Engineer: A glutamate on the target sits among aromatic and arginine side chains of the starting nanobody. The target is an archaeal ArsR family transcriptional regulator.

Target sequence: MSGGEILSTLLASEVRGDLLILFHKNPGLIDTVDGIARRIGRTTITVISDLRELLQLGLLKQKRIGASEVVFLDRARDREILESVANHLKTVQIGVAK

Starting nanobody: QVQLQESGGGLVQAGGSLRLSCAGSGRSLNPYPIAWFRQAPGKEREFVSSIGAADDSTVYRDSVKGRFTIARDNAANAVYLQMNSLKPEDTAVYYCAAFDVLTIERYWGQGTQVTVSS

The predicted pose of the binder on its target:
């Protein structure tokens, strides 16, 4: 998936943007889906599909701690995604300048 | 940092057209992907369309493809949403947003009301 396609996917949902901002600003955050929803001022049902998209992209990971399932940022994958977007922007900017 | 102001909303009959404007101030919109969202009463805000920063690539929600067109005008420091063949289900407050992936920041406009009567 190209940097431009990643960018378009992340912009397709307000909730997805909220989640991206939350985890990027709080890279050590580990919380349940309910906890994450509360942090961005939403209900669990309104965030589930966007969390699944970010899990499918590999940006977020899921694990069990005790009886709870928690979600957290995959920092290596997040770095790879940001680098792909940055490289995309350099390529497009060089092309436009010509 | 960048400030956004929507305009161009109003009341229109089904089948009609409107052109929304997202004007930037304080800073150029050029480096930002811009997206339009809309929120109908009692519903969550939903994606409508987006335009990429430098390459002007466009994305549309399926229900508006072929009817809506997003375009950037850097000279006017604005992004436009041309809405044709409007339907009552297009009734909503329309918001533009600019998103800076490099700094992970998002900037919203104030919204403009679109009302489509049958």
């Amino acid at each position: 998936m190209s940097g431009g396609e990643i960018l378009s996917t992340l912009l397709a949902s307000e909730v997805r943007g909220d989640l991206l901002i939350l985890f990027h600003k709080n890279p050590g955050l580990i919380d349940t889906v309910d906890g994450i929803a509360r942090r961005i001022g939403r209900t669990t049902i309104t965030v589930i599909s966007d969390l699944r998209e970010l899990l499918q992209l590999g940006l977020l990971k899921q694990k069990r701690i005790g009886a709870s399932e928690v979600v957290f940022l995959d920092r290596a994958r997040d770095r790879e995604i940001l680098e792909s977007v940055a490289n995309h922007l350099k390529t497009v900017q060089i092309g436009v300048a010509k | 940092q960048v400030q956004l102001q929507e305009s161009g909303g109003g009341l229109v009959q089904a089948g009609g057209s409107l052109r929304l404007s997202c004007a930037g101030s304080g800073r150029s919109l050029n480096p930002y992907p811009i997206a339009w969202f809309r929120q109908a009463p009692g519903k969550e805000r939903e994606f409508v369309s987006s335009i990429g920063a430098a390459d002007d690539s466009t994305v549309y929600r399926d229900s508006v493809k072929g009817r809506f067109t997003i375009a950037r005008d850097n000279a006017a420091n604005a992004v436009y949403l041309q809405m044709n063949s409007l339907k009552p289900e297009d009734t909503a407050v329309y918001y533009c947003a600019a998103f800076d992936v490099l700094t992970i920041e998002r900037y919203w406009g104030q919204g403009t009301q679109v009302t489509v009567s049958s």

What surrounds that glutamate?

Analyst: It is target Glu14, numbering each chain sequentially. Nanobody framework residues Phe37, Arg45 and Trp108 meet it, as does CDR3's Arg106. Nearby, the target's helices offer a largely hydrophobic surface. Every structure and shift in binding here is computed, and none has been checked experimentally.

Engineer: What happens with alanine in place of Phe99 and phenylalanine in place of Glu105, both in CDR3?

Analyst: Predicted affinity falls sharply, and no reliable pose emerges. Phe99 lies against target Leu11 and Leu20, while Glu105 grazes target Lys25. Removing the ring may leave a hydrophobic gap, but the two effects cannot be separated.

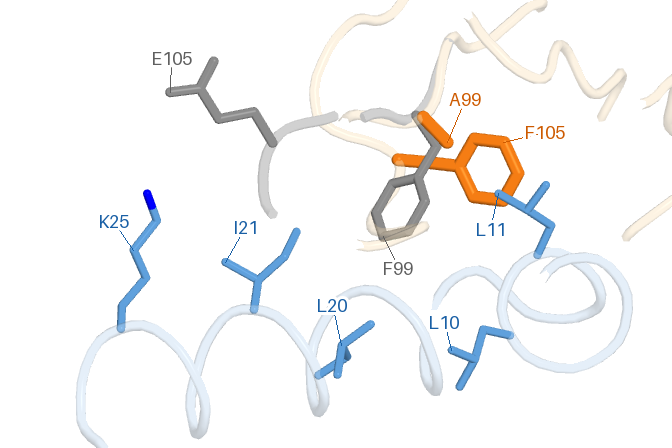
Alanine in place of Phe99 and phenylalanine in place of Glu105, overlaid on the earlier pose near target Leu11, Leu20 and Lys25, with old side chains gray, new ones orange and target residues blue. Throughout, dashed lines are the polar contacts of just the one model drawn; some don't hold up in repeat predictions, and the text doesn't count them.

Engineer: And asparagine in place of CDR1's Pro31, with tyrosine in place of CDR2's Ser57?

Analyst: The modelled interaction gets stronger, making this the baseline. Neither original residue has a steady contact. Asn31 gains a backbone hydrogen bond to target Gln93, and Tyr57 rests on target Gly4 and Glu5. Either could help, although nanobody Val101 loses target Leu7.

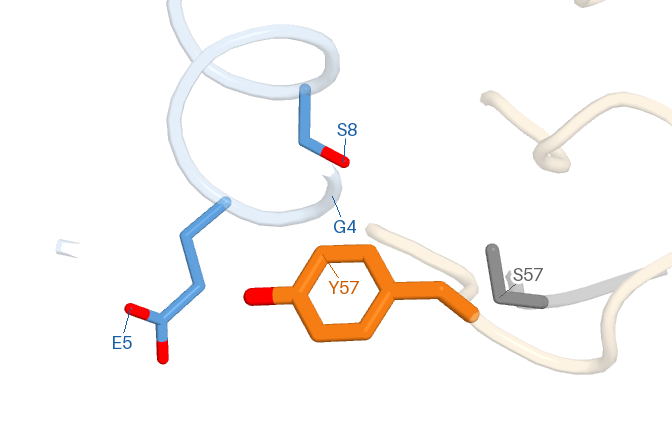
Tyrosine in place of Ser57, beside target Gly4, Glu5 and Ser8.

Engineer: What about methionine in place of CDR1's Pro33, proline in place of CDR2's Ala53 and leucine in place of Arg106?

Analyst: This step is expected to reduce affinity greatly and yields no dependable pose. Pro33 covers target Leu7 and Leu11, while Ala53 is peripheral. Arg106 forms a salt bridge with target Asp18 and a hydrogen bond to the target's Glu14 backbone. A leucine side chain can make neither, which may contribute.

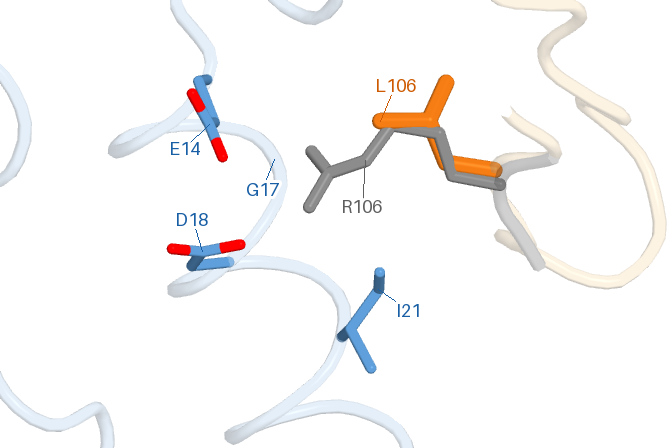
Leucine in place of Arg106, overlaid on the earlier pose near target Glu14, Asp18 and Ile21.

Engineer: Suppose we put leucine in place of Ala53 and, in CDR3, leucine in place of Val101 and phenylalanine in place of Ile104?

Analyst: The modelled interaction gets much weaker, with no trustworthy pose. Val101 meets target Val85 and Leu89, and Ile104 nestles among target Leu20, Ile21, His24 and Leu82. The added bulk may crowd the interface somewhere.

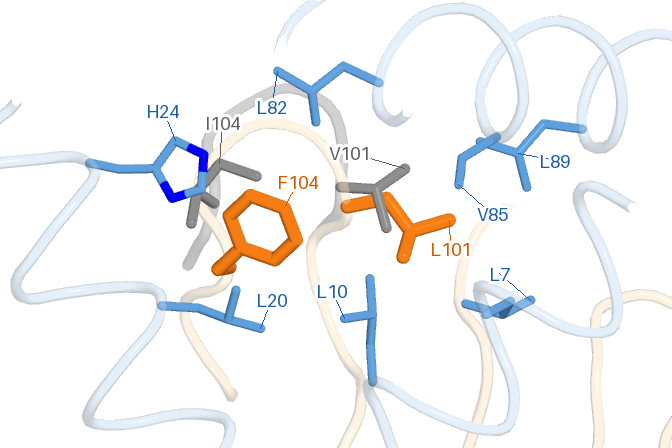
Phenylalanine in place of Ile104 and leucine in place of Val101, near target Leu20, His24, Val85 and Leu89.

Engineer: How does lysine in place of Tyr57 fare?

Analyst: Predicted affinity falls. Lysine only brushes target Glu5 and Ser8, forming no salt bridge, so it probably fails to replace the ring's packing. Nanobody Val101 regains target Leu7, while Arg106 loses target Gly17.

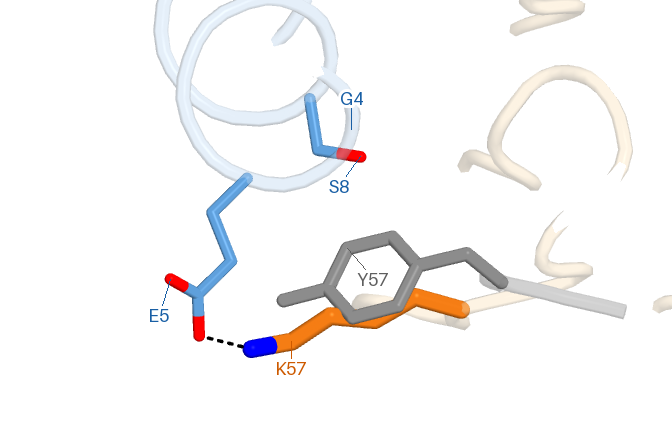
Lysine in place of Tyr57, near target Gly4, Glu5 and Ser8.

Engineer: And leucine in place of Gly52, in CDR2?

Analyst: Predicted affinity rises, and the mutation joins the baseline. Glycine has no steady contact, whereas leucine reaches target Gly4 and Leu7. It likely fills a hydrophobic space where the target's glycine leaves room.

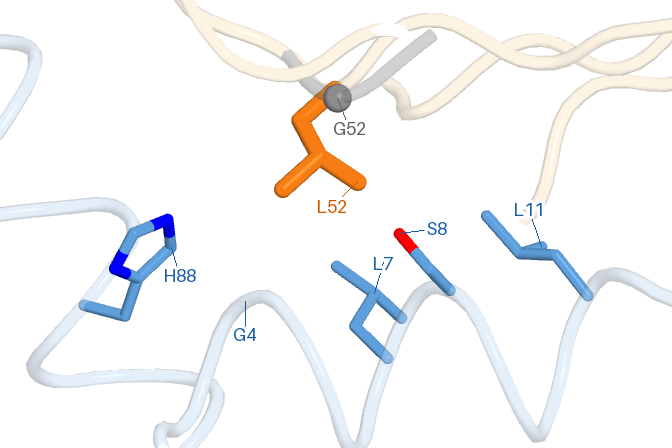
Leucine in place of Gly52, near target Gly4, Leu7 and Leu11.

Engineer: What about valine in place of Pro33, tyrosine in place of Glu105 and alanine in place of Arg106?

Analyst: Predicted affinity drops steeply, and the pose becomes uncertain. In the baseline, Pro33 touches target Leu7, Glu105 pairs with target Lys25, and Arg106 with target Asp18. Losing both charge pairs is a plausible cause.

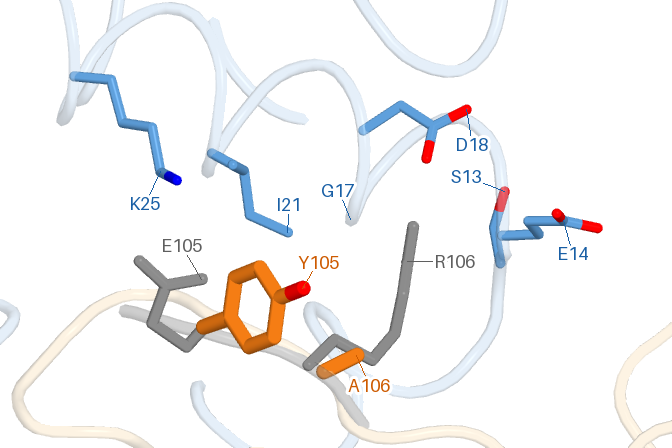
Alanine in place of Arg106 and tyrosine in place of Glu105, overlaid on the earlier pose near target Glu14, Asp18 and Lys25.

Engineer: Then threonine in place of CDR2's Asp56, with leucine in place of Phe99?

Analyst: The pair is expected to reduce affinity substantially, leaving no convincing pose. Asp56 only skims target Val92, so suspicion falls on losing Phe99's ring against target Leu11 and Leu20. That remains an inference.

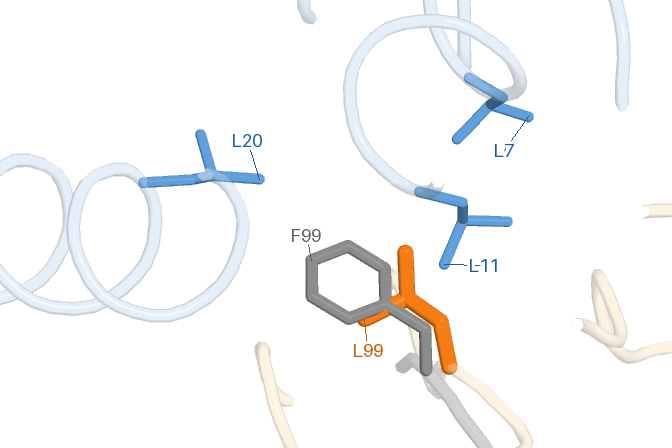
Leucine in place of Phe99, near target Leu7, Leu11 and Leu20.

Engineer: What do threonine in place of Pro33, tryptophan in place of Leu52 and arginine in place of Glu105 do?

Analyst: The modelled interaction gets far weaker. Thr33 touches target Leu11 instead of Leu7, and Trp52 trades target Leu7 for Ser8. Arg105 loses the salt bridge to target Lys25, now a like charge, and nanobody Val101 loses target Leu89. Any of these could matter.

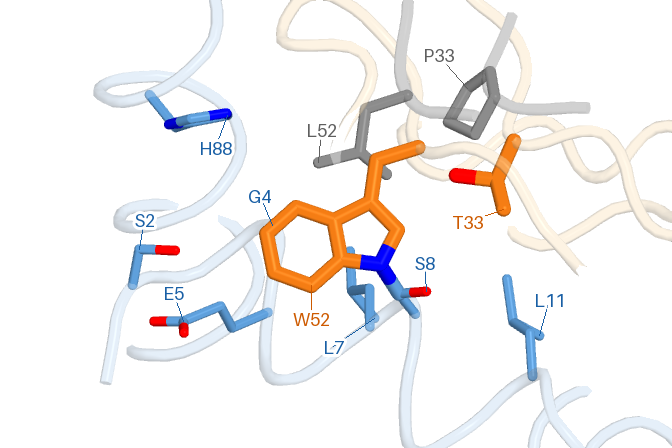
Tryptophan in place of Leu52 and threonine in place of Pro33, near target Gly4, Leu7, Ser8 and Leu11.

Engineer: And phenylalanine in place of Leu52, with leucine in place of Asp56?

Analyst: Predicted affinity falls. Phe52 keeps target Gly4 and Leu7 and adds Ser8 and Leu11, nanobody Pro33 gains target Leu89, and Leu56 has no steady contact. The broader contact does not explain the decline.

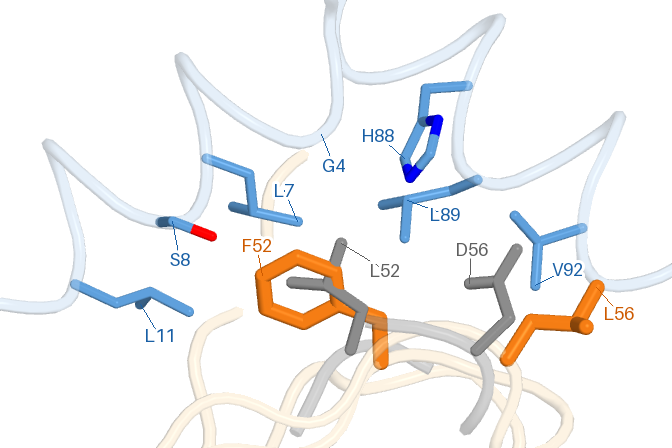
Phenylalanine in place of Leu52 and leucine in place of Asp56, near target Gly4, Leu7, Leu11 and Val92.

Engineer: What about arginine in place of Leu52?

Analyst: That is expected to reduce affinity greatly. Arginine hydrogen-bonds to the backbone of target Gly4 and touches Ser8, but leaves Leu7. The salt bridge between nanobody Glu44 and target Arg42 also disappears. A charge seems poorly suited to this greasy spot.

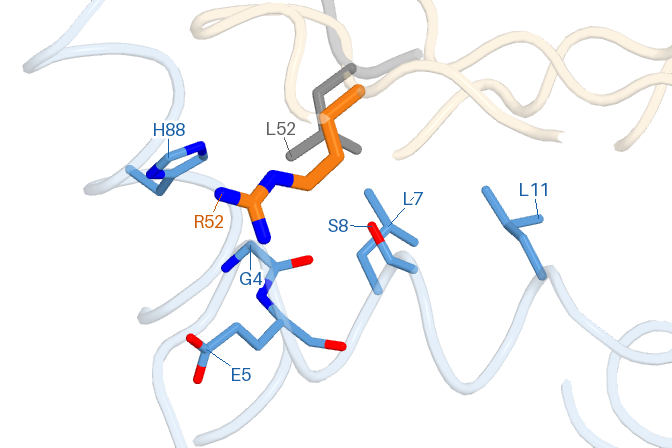
Arginine in place of Leu52, near target Gly4, Leu7 and Ser8.

Engineer: Suppose we combine leucine in place of Asp56, glutamine in place of Tyr57 and methionine in place of Val101?

Analyst: This is expected to enhance affinity, and all three enter the baseline. Met101 meets target Leu7, Val85 and Leu89, as valine does. Leu56 has no steady contact, Gln57 merely grazes the helix that tyrosine rests on, and nanobody Phe99 loses target Leu20. Flexible methionine may fit better, but the contacts leave the gain unexplained.

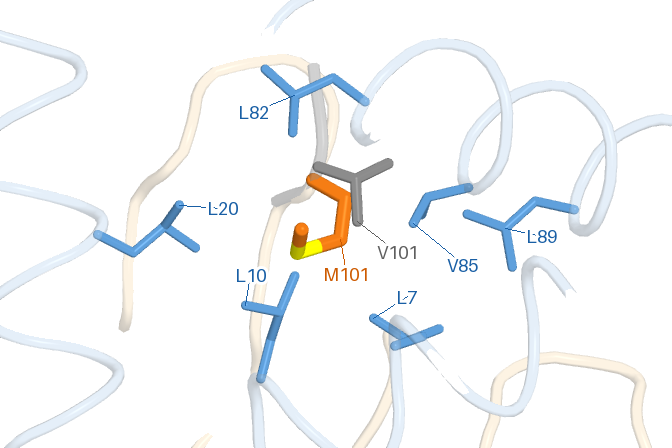
Methionine in place of Val101, near target Leu7, Val85 and Leu89.

Engineer: How about isoleucine in place of Pro33?

Analyst: The modelled interaction gets weaker. Isoleucine keeps target Leu7 and Leu11, but nanobody Leu52 moves from target Gly4 and Leu7 to His88. The bulkier residue may disturb its neighbour's fit.

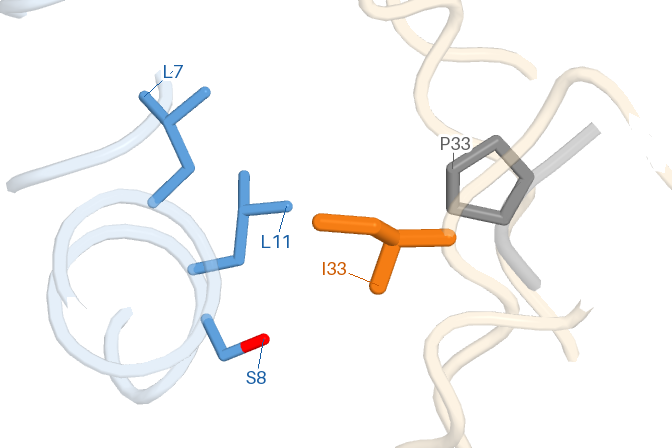
Isoleucine in place of Pro33, near target Leu7, Ser8 and Leu11.

Engineer: And glycine in place of Leu52, serine in place of Gln57 and valine in place of Met101?

Analyst: Predicted affinity falls a long way. With these starting residues restored, positions 52 and 57 have no steady contacts, and Val101 keeps target Val85 and Leu89 but misses Leu7. Uncovering target Leu7 from both sides probably contributes.

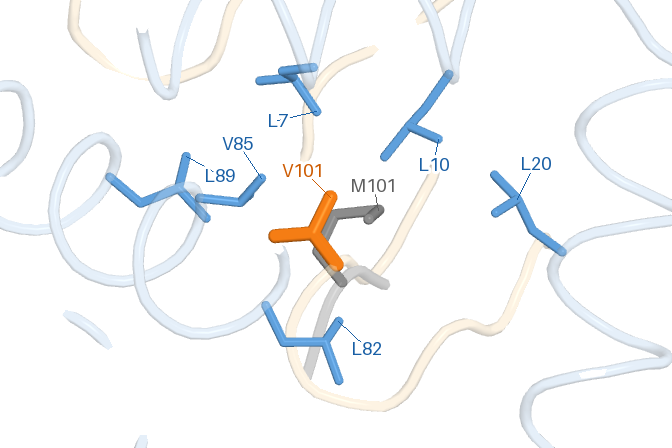
Valine in place of Met101, near target Leu7, Val85 and Leu89.

Engineer: What does serine in place of Arg106 do?

Analyst: The modelled interaction gets much weaker, and no credible pose remains. Serine is uncharged and probably too short to reach target Asp18, Ile21 or the Glu14 backbone. This lone mutation points to arginine as an anchor.

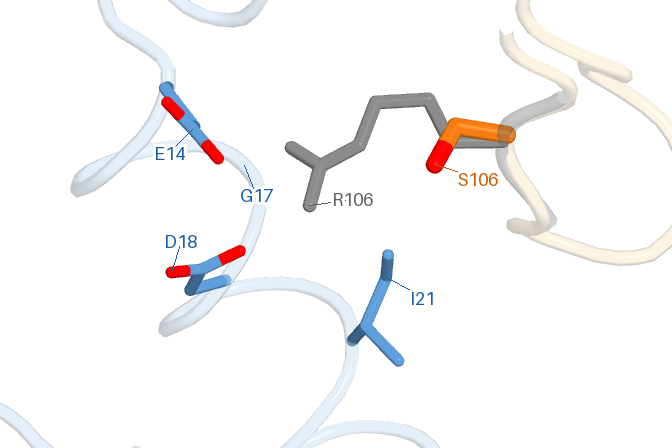
Serine in place of Arg106, overlaid on the earlier pose near target Glu14, Asp18 and Ile21.

Engineer: And asparagine in place of Gln57, histidine in place of Ile104 and leucine in place of Arg106?

Analyst: Predicted affinity falls heavily, and the nanobody docks differently. Asn57 hydrogen-bonds to target Asn26. His104 leaves the patch around target Leu20 for Lys63, Phe72 and Asp74, while Leu106 meets target Ile65. These contacts apparently cannot replace the original ones.

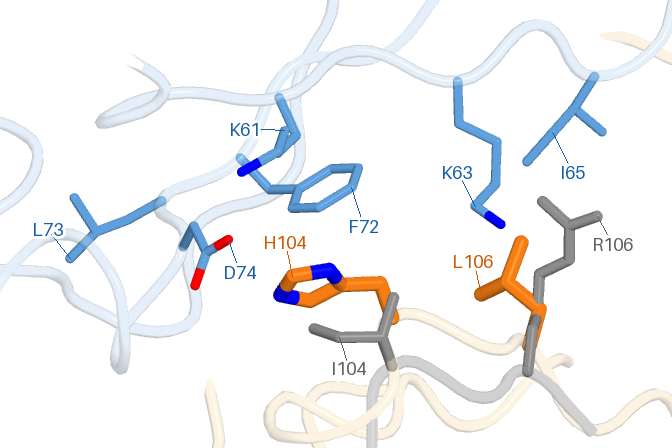
Histidine in place of Ile104 and leucine in place of Arg106, with the old binder overlaid on the new pose near target Lys63, Ile65, Phe72 and Asp74.

Engineer: Which design comes out best?

Analyst: The baseline carrying Asn31, Leu52, Leu56, Gln57 and Met101. Its predicted affinity is far above the start's, though confidence in the modelled interface is moderate.

Final nanobody: QVQLQESGGGLVQAGGSLRLSCAGSGRSLNNYPIAWFRQAPGKEREFVSSILAADLQTVYRDSVKGRFTIARDNAANAVYLQMNSLKPEDTAVYYCAAFDMLTIERYWGQGTQVTVSS

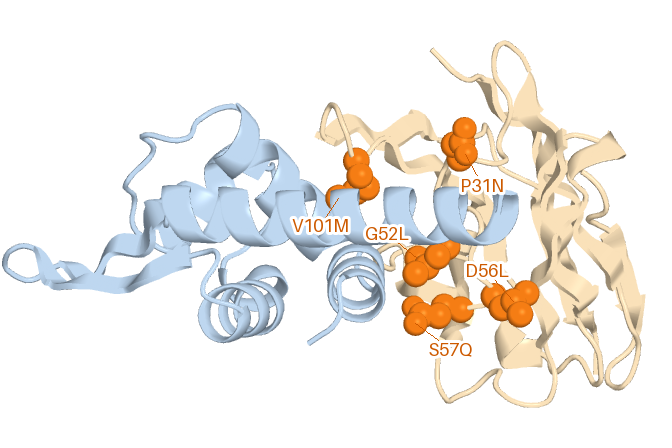
The whole final complex, with the target pale blue, the nanobody pale orange and side chains that differ from the start as orange spheres.

Engineer: What does this target want from a binder?

Analyst: The predictions favor hydrophobic packing flanked by matched charges. Nanobody Pro33, Leu52 and Met101 surround target Leu7, Phe47 and Phe99 cover target Leu11, and Ile104 fills the patch by target Leu20. Arg106 pairs with target Asp18, Glu105 with target Lys25, and the unmutated framework holds target Glu14 and Arg42.

Single mutations best support arginine at 106, a medium aliphatic side chain at 52 and compact proline at 33. Support for Phe99, Met101, Ile104 and Glu105 comes only from combined changes. The predictions argue against removing Arg106, enlarging Pro33, or placing positive charge at 52 or 57.